Researcher: The surface this nanobody covers is a stretch of helices and loops, mixing acidic and hydrophobic side chains, on a DUF2507 domain-containing protein from Bacillaceae.

The target: MTKEDKLESVEMAPVTENEPLIPAFGYEIIREFLLEDLLGKEGPQILYWAGKQLGRRFPLSSTEETITFFHDAGWGDLTLVKETKDELKWELTGELINRRFSINENTHFQLEAGFLAYQTEHQRKVVSESYEEQKKRANKVYFTVKTDNKDTI

The starting binder: QVQLVETGGGLVQPGGSLRLSCTASGFTSVRSTMHWVRQAPGKGLEWLSGIRIFFGNTFYADSVKGRFTISRDNAKNTLYLQMNSLQPDDTAVYFCAKVNKIYGEPPKVYWGQGTQVTVSS

A model of the two together, with the target as the first chain:
Amino acid sequence: MTKEDKLESVEMAPVTENEPLIPAFGYEIIREFLLEDLLGKEGPQILYWAGKQLGRRFPLSSTEETITFFHDAGWGDLTLVKETKDELKWELTGELINRRFSINENTHFQLEAGFLAYQTEHQRKVVSESYEEQKKRANKVYFTVKTDNKDTI
Amino acid sequence: QVQLVETGGGLVQPGGSLRLSCTASGFTSVRSTMHWVRQAPGKGLEWLSGIRIFFGNTFYADSVKGRFTISRDNAKNTLYLQMNSLQPDDTAVYFCAKVNKIYGEPPKVYWGQGTQVTVSS
């Protein structure tokens, strides 16, 4: 009997968990209505900053970890489409993205943009900013993360 | 590639204390957990304690609650087990384990090599 077989039989209770699932509607209430109502017209700017702060709580070490975070957080399917010394370009797709476009014509992805900016700053140790570009007809969002290689941290 | 290396085992007298360390490297998902598991001579594996890497909440088997403390240093990517009030029946090989969880995939479990703890007069 392997260690892996025995661990499955030993993993119990709270740590081994079956994590509960929630309907997409619950996430969408908070993301597309509640936050917008609470934050008002400054919401996109505030959420960009909040995305950076959220990134500090979940520091990631690689692009692969970043992709996995988006998947597990329900933020969508993230693909790295360009990587240079000064820039990362990401493509975001998925069913939850399609739903956000259909629910709120004024939706934005500034929380995700700020999160990506922080992770790039963390991983590359240089000041970074992230810019979203929505391609609604294609059901896609692009994020361009630009680094300032002269402004290290 | 996930790797786990345990250190800190050894010989200790009854009533003594020992701190085990486990240095981890490689991929970590946000839902990952780390664990201490032991195997006494001639016996099966016994789960002792677990911690969620990012949320930090901890869990203990009843057999060690109050005597053992799990903790983690995120900056050093190192898991600890502080063991106090050790008794001869705590003699075992102690293993560090990591469970990486990704939605839509089966959990992946990684093990260290183990470190021997012997409690004897």

Modeller: Every structure and binding change here is computed from predicted interfaces, not measured. Each variant is compared with the parent, the best design so far. Mutated residues are always the binder's, and the partners they touch are the target's.

Researcher: Arg31 in CDR1 forms salt bridges with the target's Glu19 and Asp72. Should phenylalanine in its place be considered a gain-of-binding mutation?

Modeller: Yes, it gains predicted binding, and this variant becomes the parent. The ring lies against both acids. Elsewhere, binder His35 and Trp47 reach Met12, and binder Lys101 hydrogen-bonds to the Glu17 backbone. Better packing may outweigh the lost charge pairs.

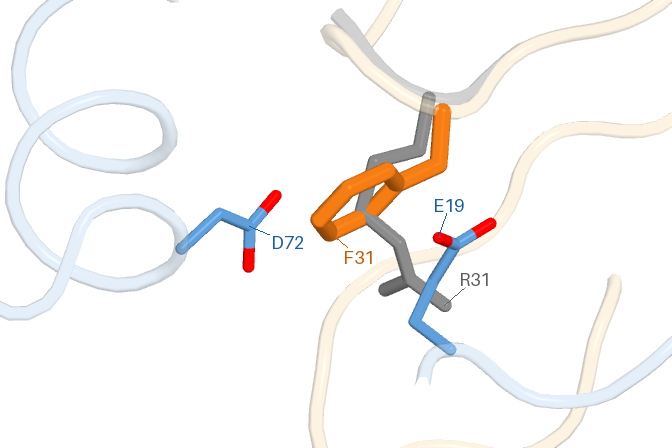
Phenylalanine (orange) in place of Arg31 (gray), with target Glu19 and Asp72 (blue). Only one of the repeated predictions is pictured each time, with dashes for its possible hydrogen bonds; the text follows the consensus of the predictions, so the two can differ.

Researcher: Phe54 in CDR2 rests on Phe58. Does tyrosine in its place bring stronger binding?

Modeller: No, modelled binding about matches the parent, which stays. Tyrosine keeps that contact and adds a hydrogen bond to the Pro59 backbone, perhaps only repaying the cost of shedding water.

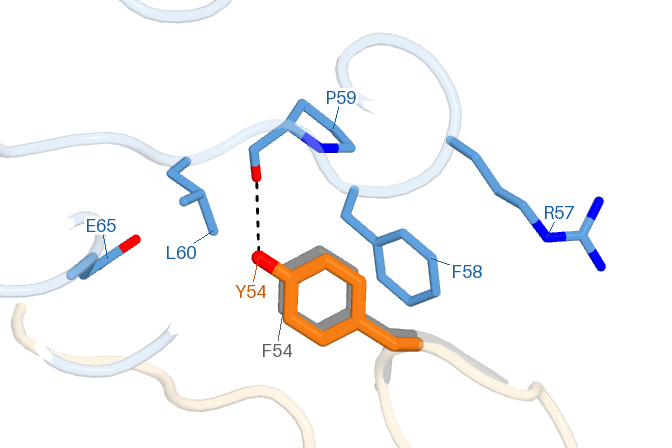
Tyrosine in place of Phe54, with target Phe58 and Pro59.

Researcher: Lys101 in CDR3 bonds to the Glu17 backbone and pairs with Glu19. If the parent acquires asparagine there, leucine in place of Phe31 and serine in place of Phe54, which way does binding move?

Modeller: Downward, the prediction says. Leu31 still meets both acids, but Ser54 only grazes Phe58, and Asn101 merely brushes Asp72. Losing either the ring at 54 or the lysine's bonds could be responsible.

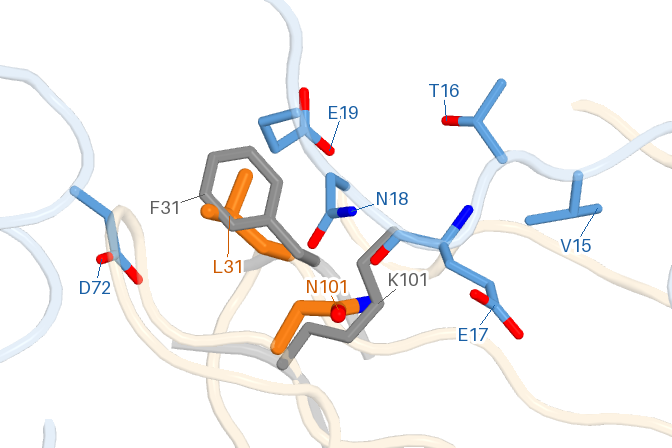
Asparagine in place of Lys101 and leucine in place of Phe31, with target Glu17, Glu19 and Asp72.

Researcher: Ser29 in CDR1 brushes Asp72, and Phe55 in CDR2 leans on Phe58. Is binding lost with tyrosine in place of Ser29, leucine in place of Phe55 and histidine in place of Lys101?

Modeller: Yes, predicted binding declines steeply. The binder cannot be placed reliably, so no contacts are available to explain why.

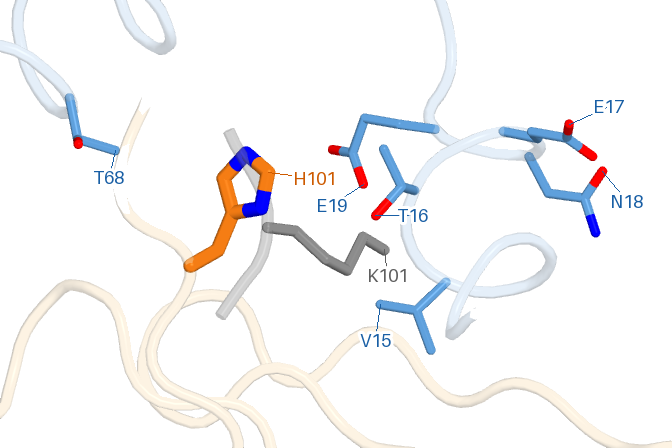
Histidine in place of Lys101, with target Glu17 and Glu19.

Researcher: His35 in CDR1 touches Met12 and Val15. Do tryptophan there, lysine in place of Phe31 and valine in place of Lys101 make a gain-of-binding variant?

Modeller: No, the computed loss is large. Lys31 pairs with Asp72, but Val101 forfeits the bonds to Glu17 and Glu19. Trp35 meets Ala13 and Thr16 instead, and binder contacts with Met12, Leu21 and Thr68 fall away. Crowding at 35 may contribute.

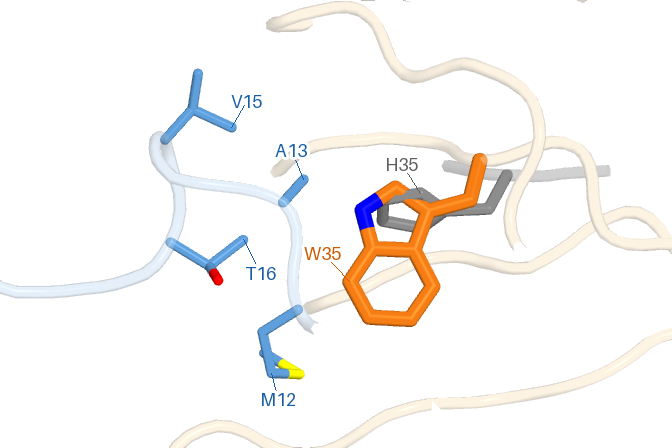
Tryptophan in place of His35, with target Met12, Ala13, Val15 and Thr16.

Researcher: Does asparagine in place of Phe31, the ring against Glu19 and Asp72, strengthen binding?

Modeller: No, binding is predicted to weaken. Asn31 hardly reaches Glu19, and binder Lys101 loses its salt bridge. The ring probably fills space and supports that neighbouring charge pair.

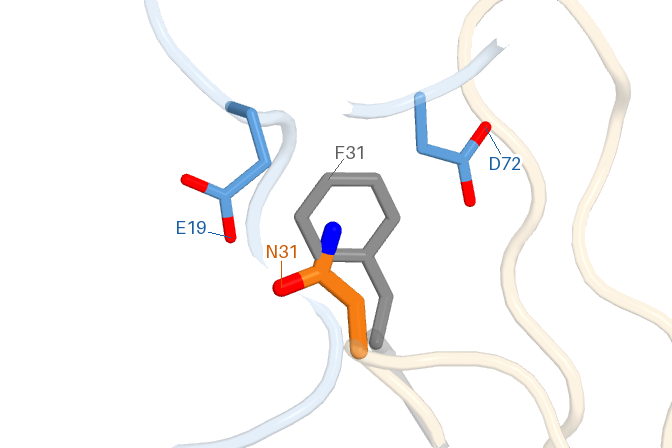
Asparagine in place of Phe31, with target Glu19 and Asp72.

Researcher: Phe27 in CDR1 lies along a helix, on Glu64, Glu65 and Thr68. Where would binding go with tyrosine there and methionine in place of Phe54, beside Phe58?

Modeller: Far downward, by prediction. No dependable arrangement of the complex emerges, leaving the cause unresolved.

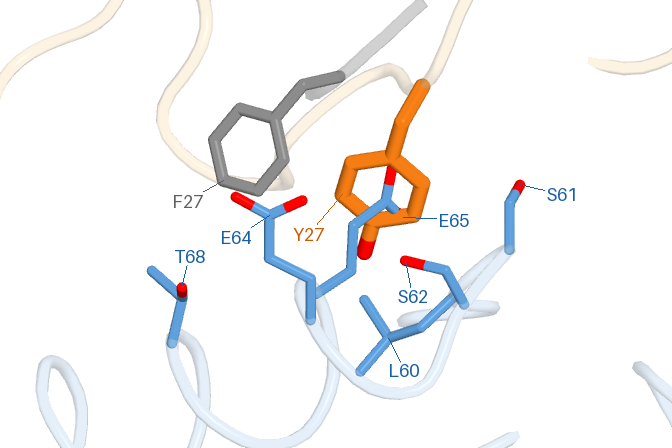
Tyrosine in place of Phe27, laid onto the parent's pose, with target Glu64, Glu65 and Thr68.

Researcher: In CDR3, Tyr103 contacts Leu21, His71 and Asp72, while Glu105 has no steady partner. Is binding lost with isoleucine in place of Tyr103 and lysine in place of Glu105?

Modeller: No, predicted binding rises, and both mutations carry forward. Ile103 sits against Leu21 and Asp72, its backbone bonding to His71 as well as Asp72. Isoleucine may fit better, or lysine may suit the acidic target; their effects aren't separated.

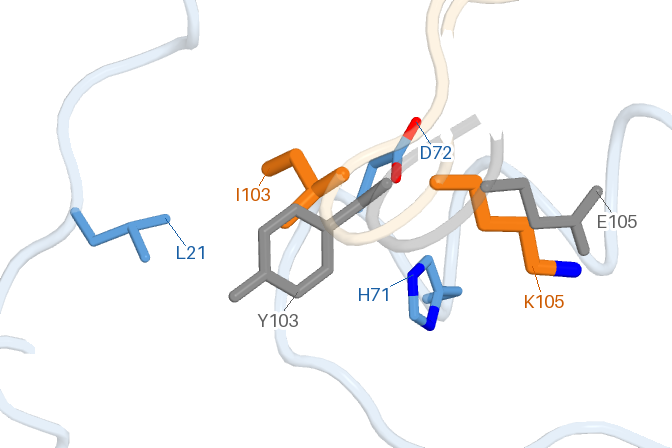
Isoleucine in place of Tyr103 and lysine in place of Glu105, with target Leu21, His71 and Asp72.

Researcher: Ile102 in CDR3 rests on Thr68. Does threonine in its place count as a gain?

Modeller: No, it is neutral in the model, so the parent stands. Thr102 hydrogen-bonds to Asp72, apparently an even trade for the packing.

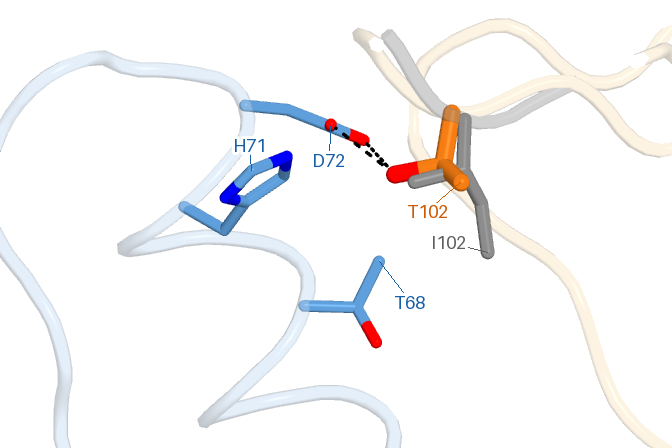
Threonine in place of Ile102, with target Thr68 and Asp72.

Researcher: Does arginine in place of Phe27, over Glu64, Glu65 and Thr68, give stronger binding than the parent's?

Modeller: No, computed binding weakens. Arg27 forms a salt bridge with Glu64 but leaves the other two. That charge pair seems worth less than a ring spread across the helix.

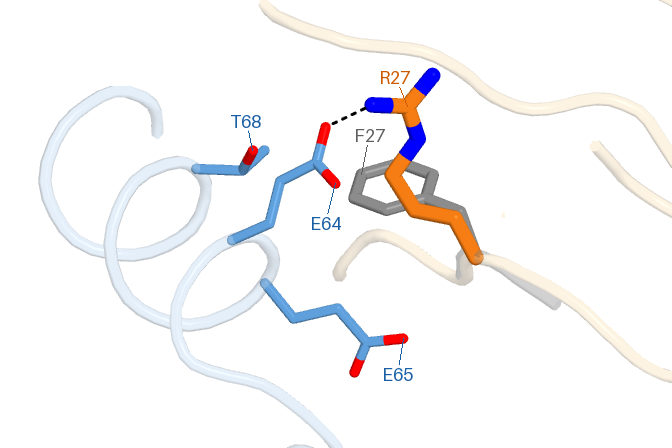
Arginine in place of Phe27, with target Glu64, Glu65 and Thr68.

Researcher: Phe59 in CDR2 covers Pro14 and Val15. Suppose the parent takes valine there, tyrosine in place of Phe31 and asparagine in place of Ile103, the latter two beside Asp72. Which way does binding move?

Modeller: Sharply downward in the prediction, and the binder shifts. Tyr31 moves onto Leu60, Glu65, Thr68 and Phe69, while binder Phe27 slides to Pro59, Leu60 and Ser61. Val59 keeps only Val15, and Asn103 bonds to Thr68. The rearrangement probably costs more than it returns.

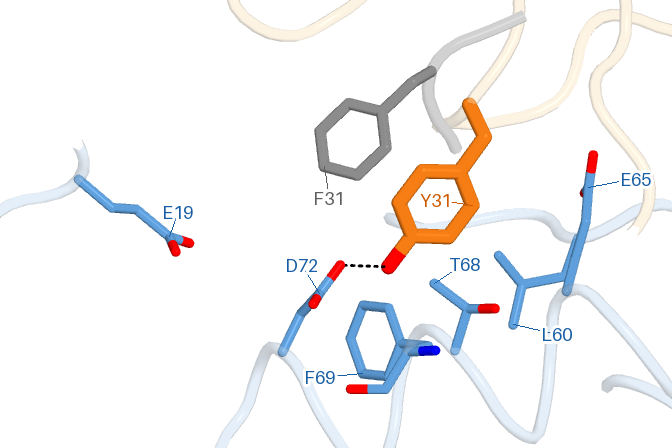
Tyrosine in place of Phe31, with target Glu19, Leu60, Phe69 and Asp72.

Researcher: Is binding lost with only asparagine in place of Ile103, which touches Leu21 and Asp72?

Modeller: Yes, it is expected to decline. The backbone bonds to His71 and Asp72 survive, but the Leu21 contact goes, suggesting that hydrophobic packing matters here.

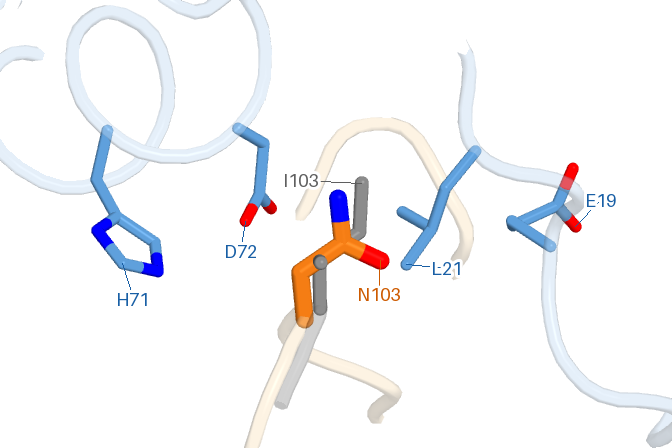
Asparagine in place of Ile103, with target Leu21, His71 and Asp72.

Researcher: Ser29 now grazes Thr68, Thr33 in CDR1 sits on Val15, and Phe54 on Phe58. Do proline in place of Ser29, serine in place of Thr33 and tyrosine in place of Phe54 amount to a gain?

Modeller: Yes, this variant gains modelled binding and becomes the parent. Pro29 and Ser33 only skim Thr68 and Val15, respectively, while Tyr54 adds packing against Pro59 and a bond to its backbone. Tyrosine alone is neutral in an earlier parent, so proline stiffening CDR1 may help, but no mutation can take sole credit.

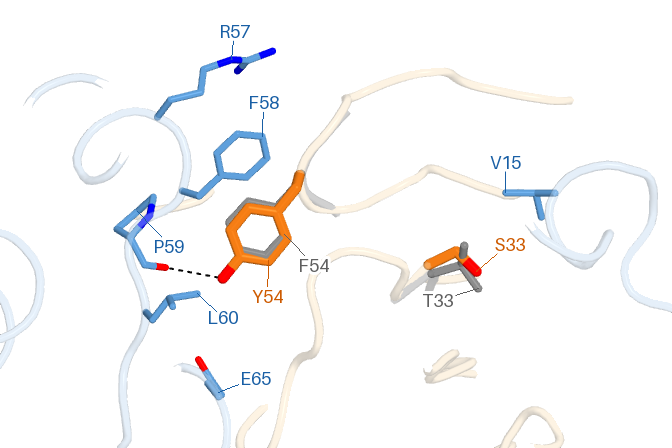
Tyrosine in place of Phe54 and serine in place of Thr33, with target Val15, Phe58 and Pro59.

Researcher: Ser33 skims Val15, Lys101 holds Val15, Glu17 and Glu19, and Ile102 meets Thr68. Does binding strengthen with phenylalanine in place of Ser33, aspartate in place of Lys101 and arginine in place of Ile102?

Modeller: No, predicted binding weakens greatly. Aspartate might repel Glu19, but with no trustworthy placement of the binder, that is conjecture.

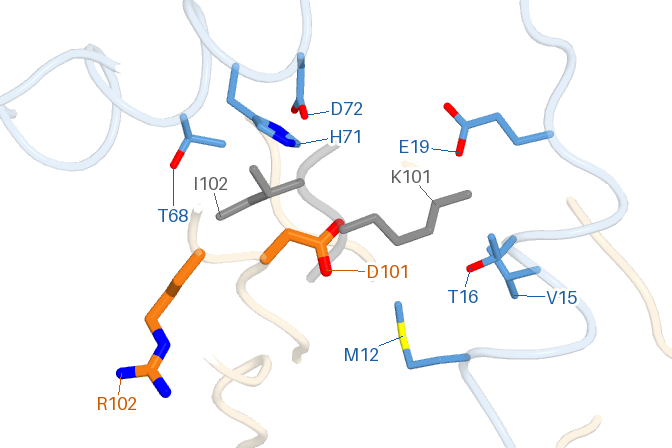
Aspartate in place of Lys101 and arginine in place of Ile102, with target Glu19, Thr68 and Asp72.

Researcher: In CDR1, the Thr28 backbone bonds to Glu65, Val30 nestles against Phe58 and Phe69, and His35 against Met12 and Val15. Where would lysine in place of Thr28, tryptophan in place of Val30 and lysine in place of His35 send binding?

Modeller: Far downward in the model, with a shifted pose. Lys28 bonds to Pro59, Ser61 and Glu65, but Trp30 trades both aromatic partners for Pro59, Lys35 scarcely reaches Val15, and binder Phe27 leaves its helix. Tryptophan may be too bulky here.

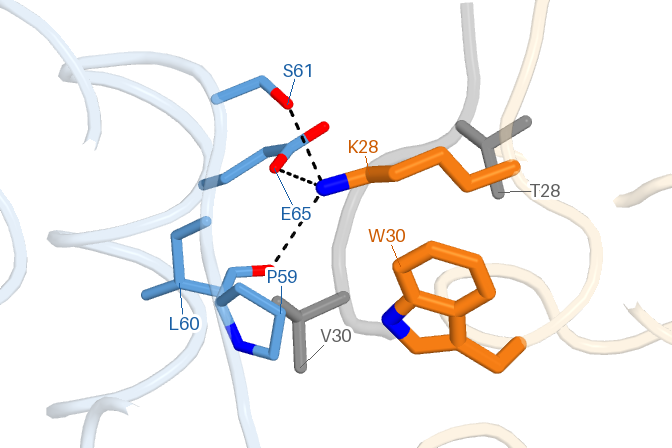
Tryptophan in place of Val30 and lysine in place of Thr28, the parent laid onto the new pose, with target Pro59, Ser61 and Glu65.

Researcher: Phe27 and Ile102 both touch Thr68. Is binding lost with arginine in place of Phe27 and phenylalanine in place of Ile102?

Modeller: Yes, computed binding falls heavily. Arg27 retains only Glu65, although Phe102 keeps Thr68 and binder Ile103 gains Glu19. Arginine alone costs less, so the ring at 102 probably adds a penalty the contacts don't explain.

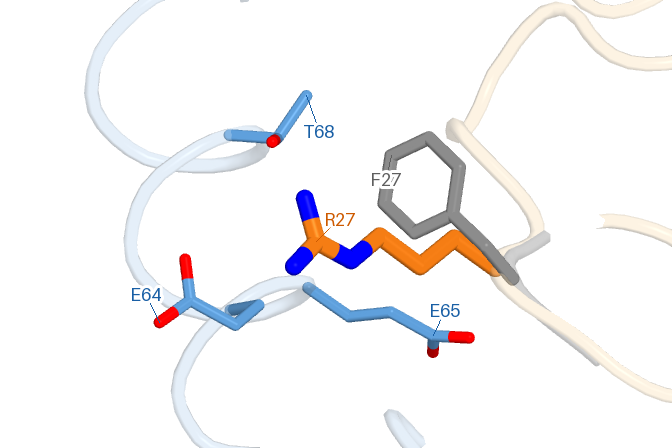
Arginine in place of Phe27, with target Glu64, Glu65 and Thr68.

Researcher: Ala97 at the base of CDR3 lightly touches Met12. Is threonine there, with glutamine in place of Phe27 on the helix, a gain-of-binding variant?

Modeller: No, it loses predicted binding. Gln27 bonds to Ser62 and keeps Glu64 but gives up Glu65 and Thr68, while Thr97 finds no lasting partner. The missing ring is again the likely cause.

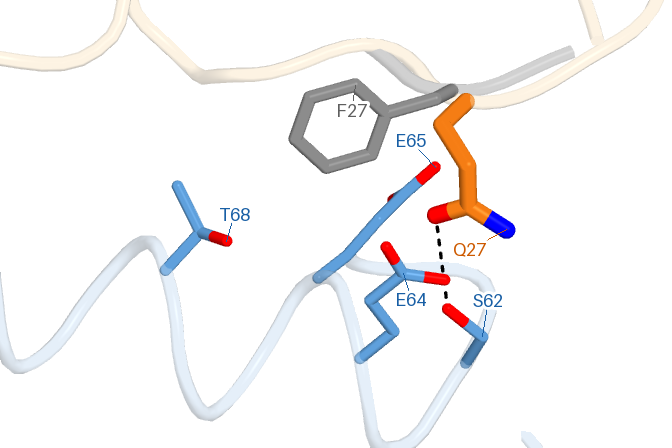
Glutamine in place of Phe27, with target Ser62, Glu64, Glu65 and Thr68.

Researcher: Which design is best overall?

Modeller: The one carrying Pro29, Phe31, Ser33, Tyr54, Ile103 and Lys105. It is predicted to bind far better than the start, through a confidently modelled interface.

Its sequence: QVQLVETGGGLVQPGGSLRLSCTASGFTPVFSSMHWVRQAPGKGLEWLSGIRIYFGNTFYADSVKGRFTISRDNAKNTLYLQMNSLQPDDTAVYFCAKVNKIIGKPPKVYWGQGTQVTVSS

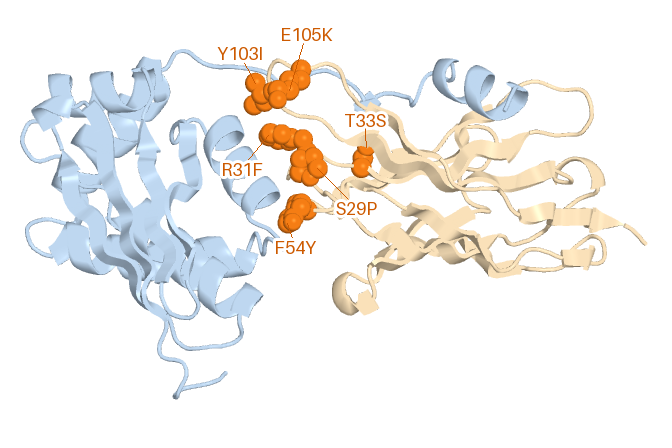
The final complex, target pale blue and binder pale orange, with side chains that differ from the start as orange spheres.

Researcher: What does this target want from a binder?

Modeller: The predictions favor hydrophobic packing, even beside acids: phenylalanine at binder position 27 along the helix, phenylalanine at 31 against Glu19 and Asp72, and isoleucine at 103 on Leu21, its backbone bonded to Asp72. Position 54 accepts phenylalanine or tyrosine against Phe58, and 102 accepts isoleucine or threonine.

With less certainty, since they change only in combinations, the predictions favor keeping the binder's compact Val30 against Phe58 and Phe69, His35 on Met12 and Val15, Phe55 on Phe58, and positive Lys101 at Glu19. Binder framework residues, including Leu45, Trp47 and Trp111, cover the target's Leu7 and Met12 region, though no variant tests them.

They argue against polar replacements at 27, 31 and 103, and tentatively against extra bulk at 30, 35 and 102. A new salt bridge or hydrogen bond here seldom appears to repay lost packing.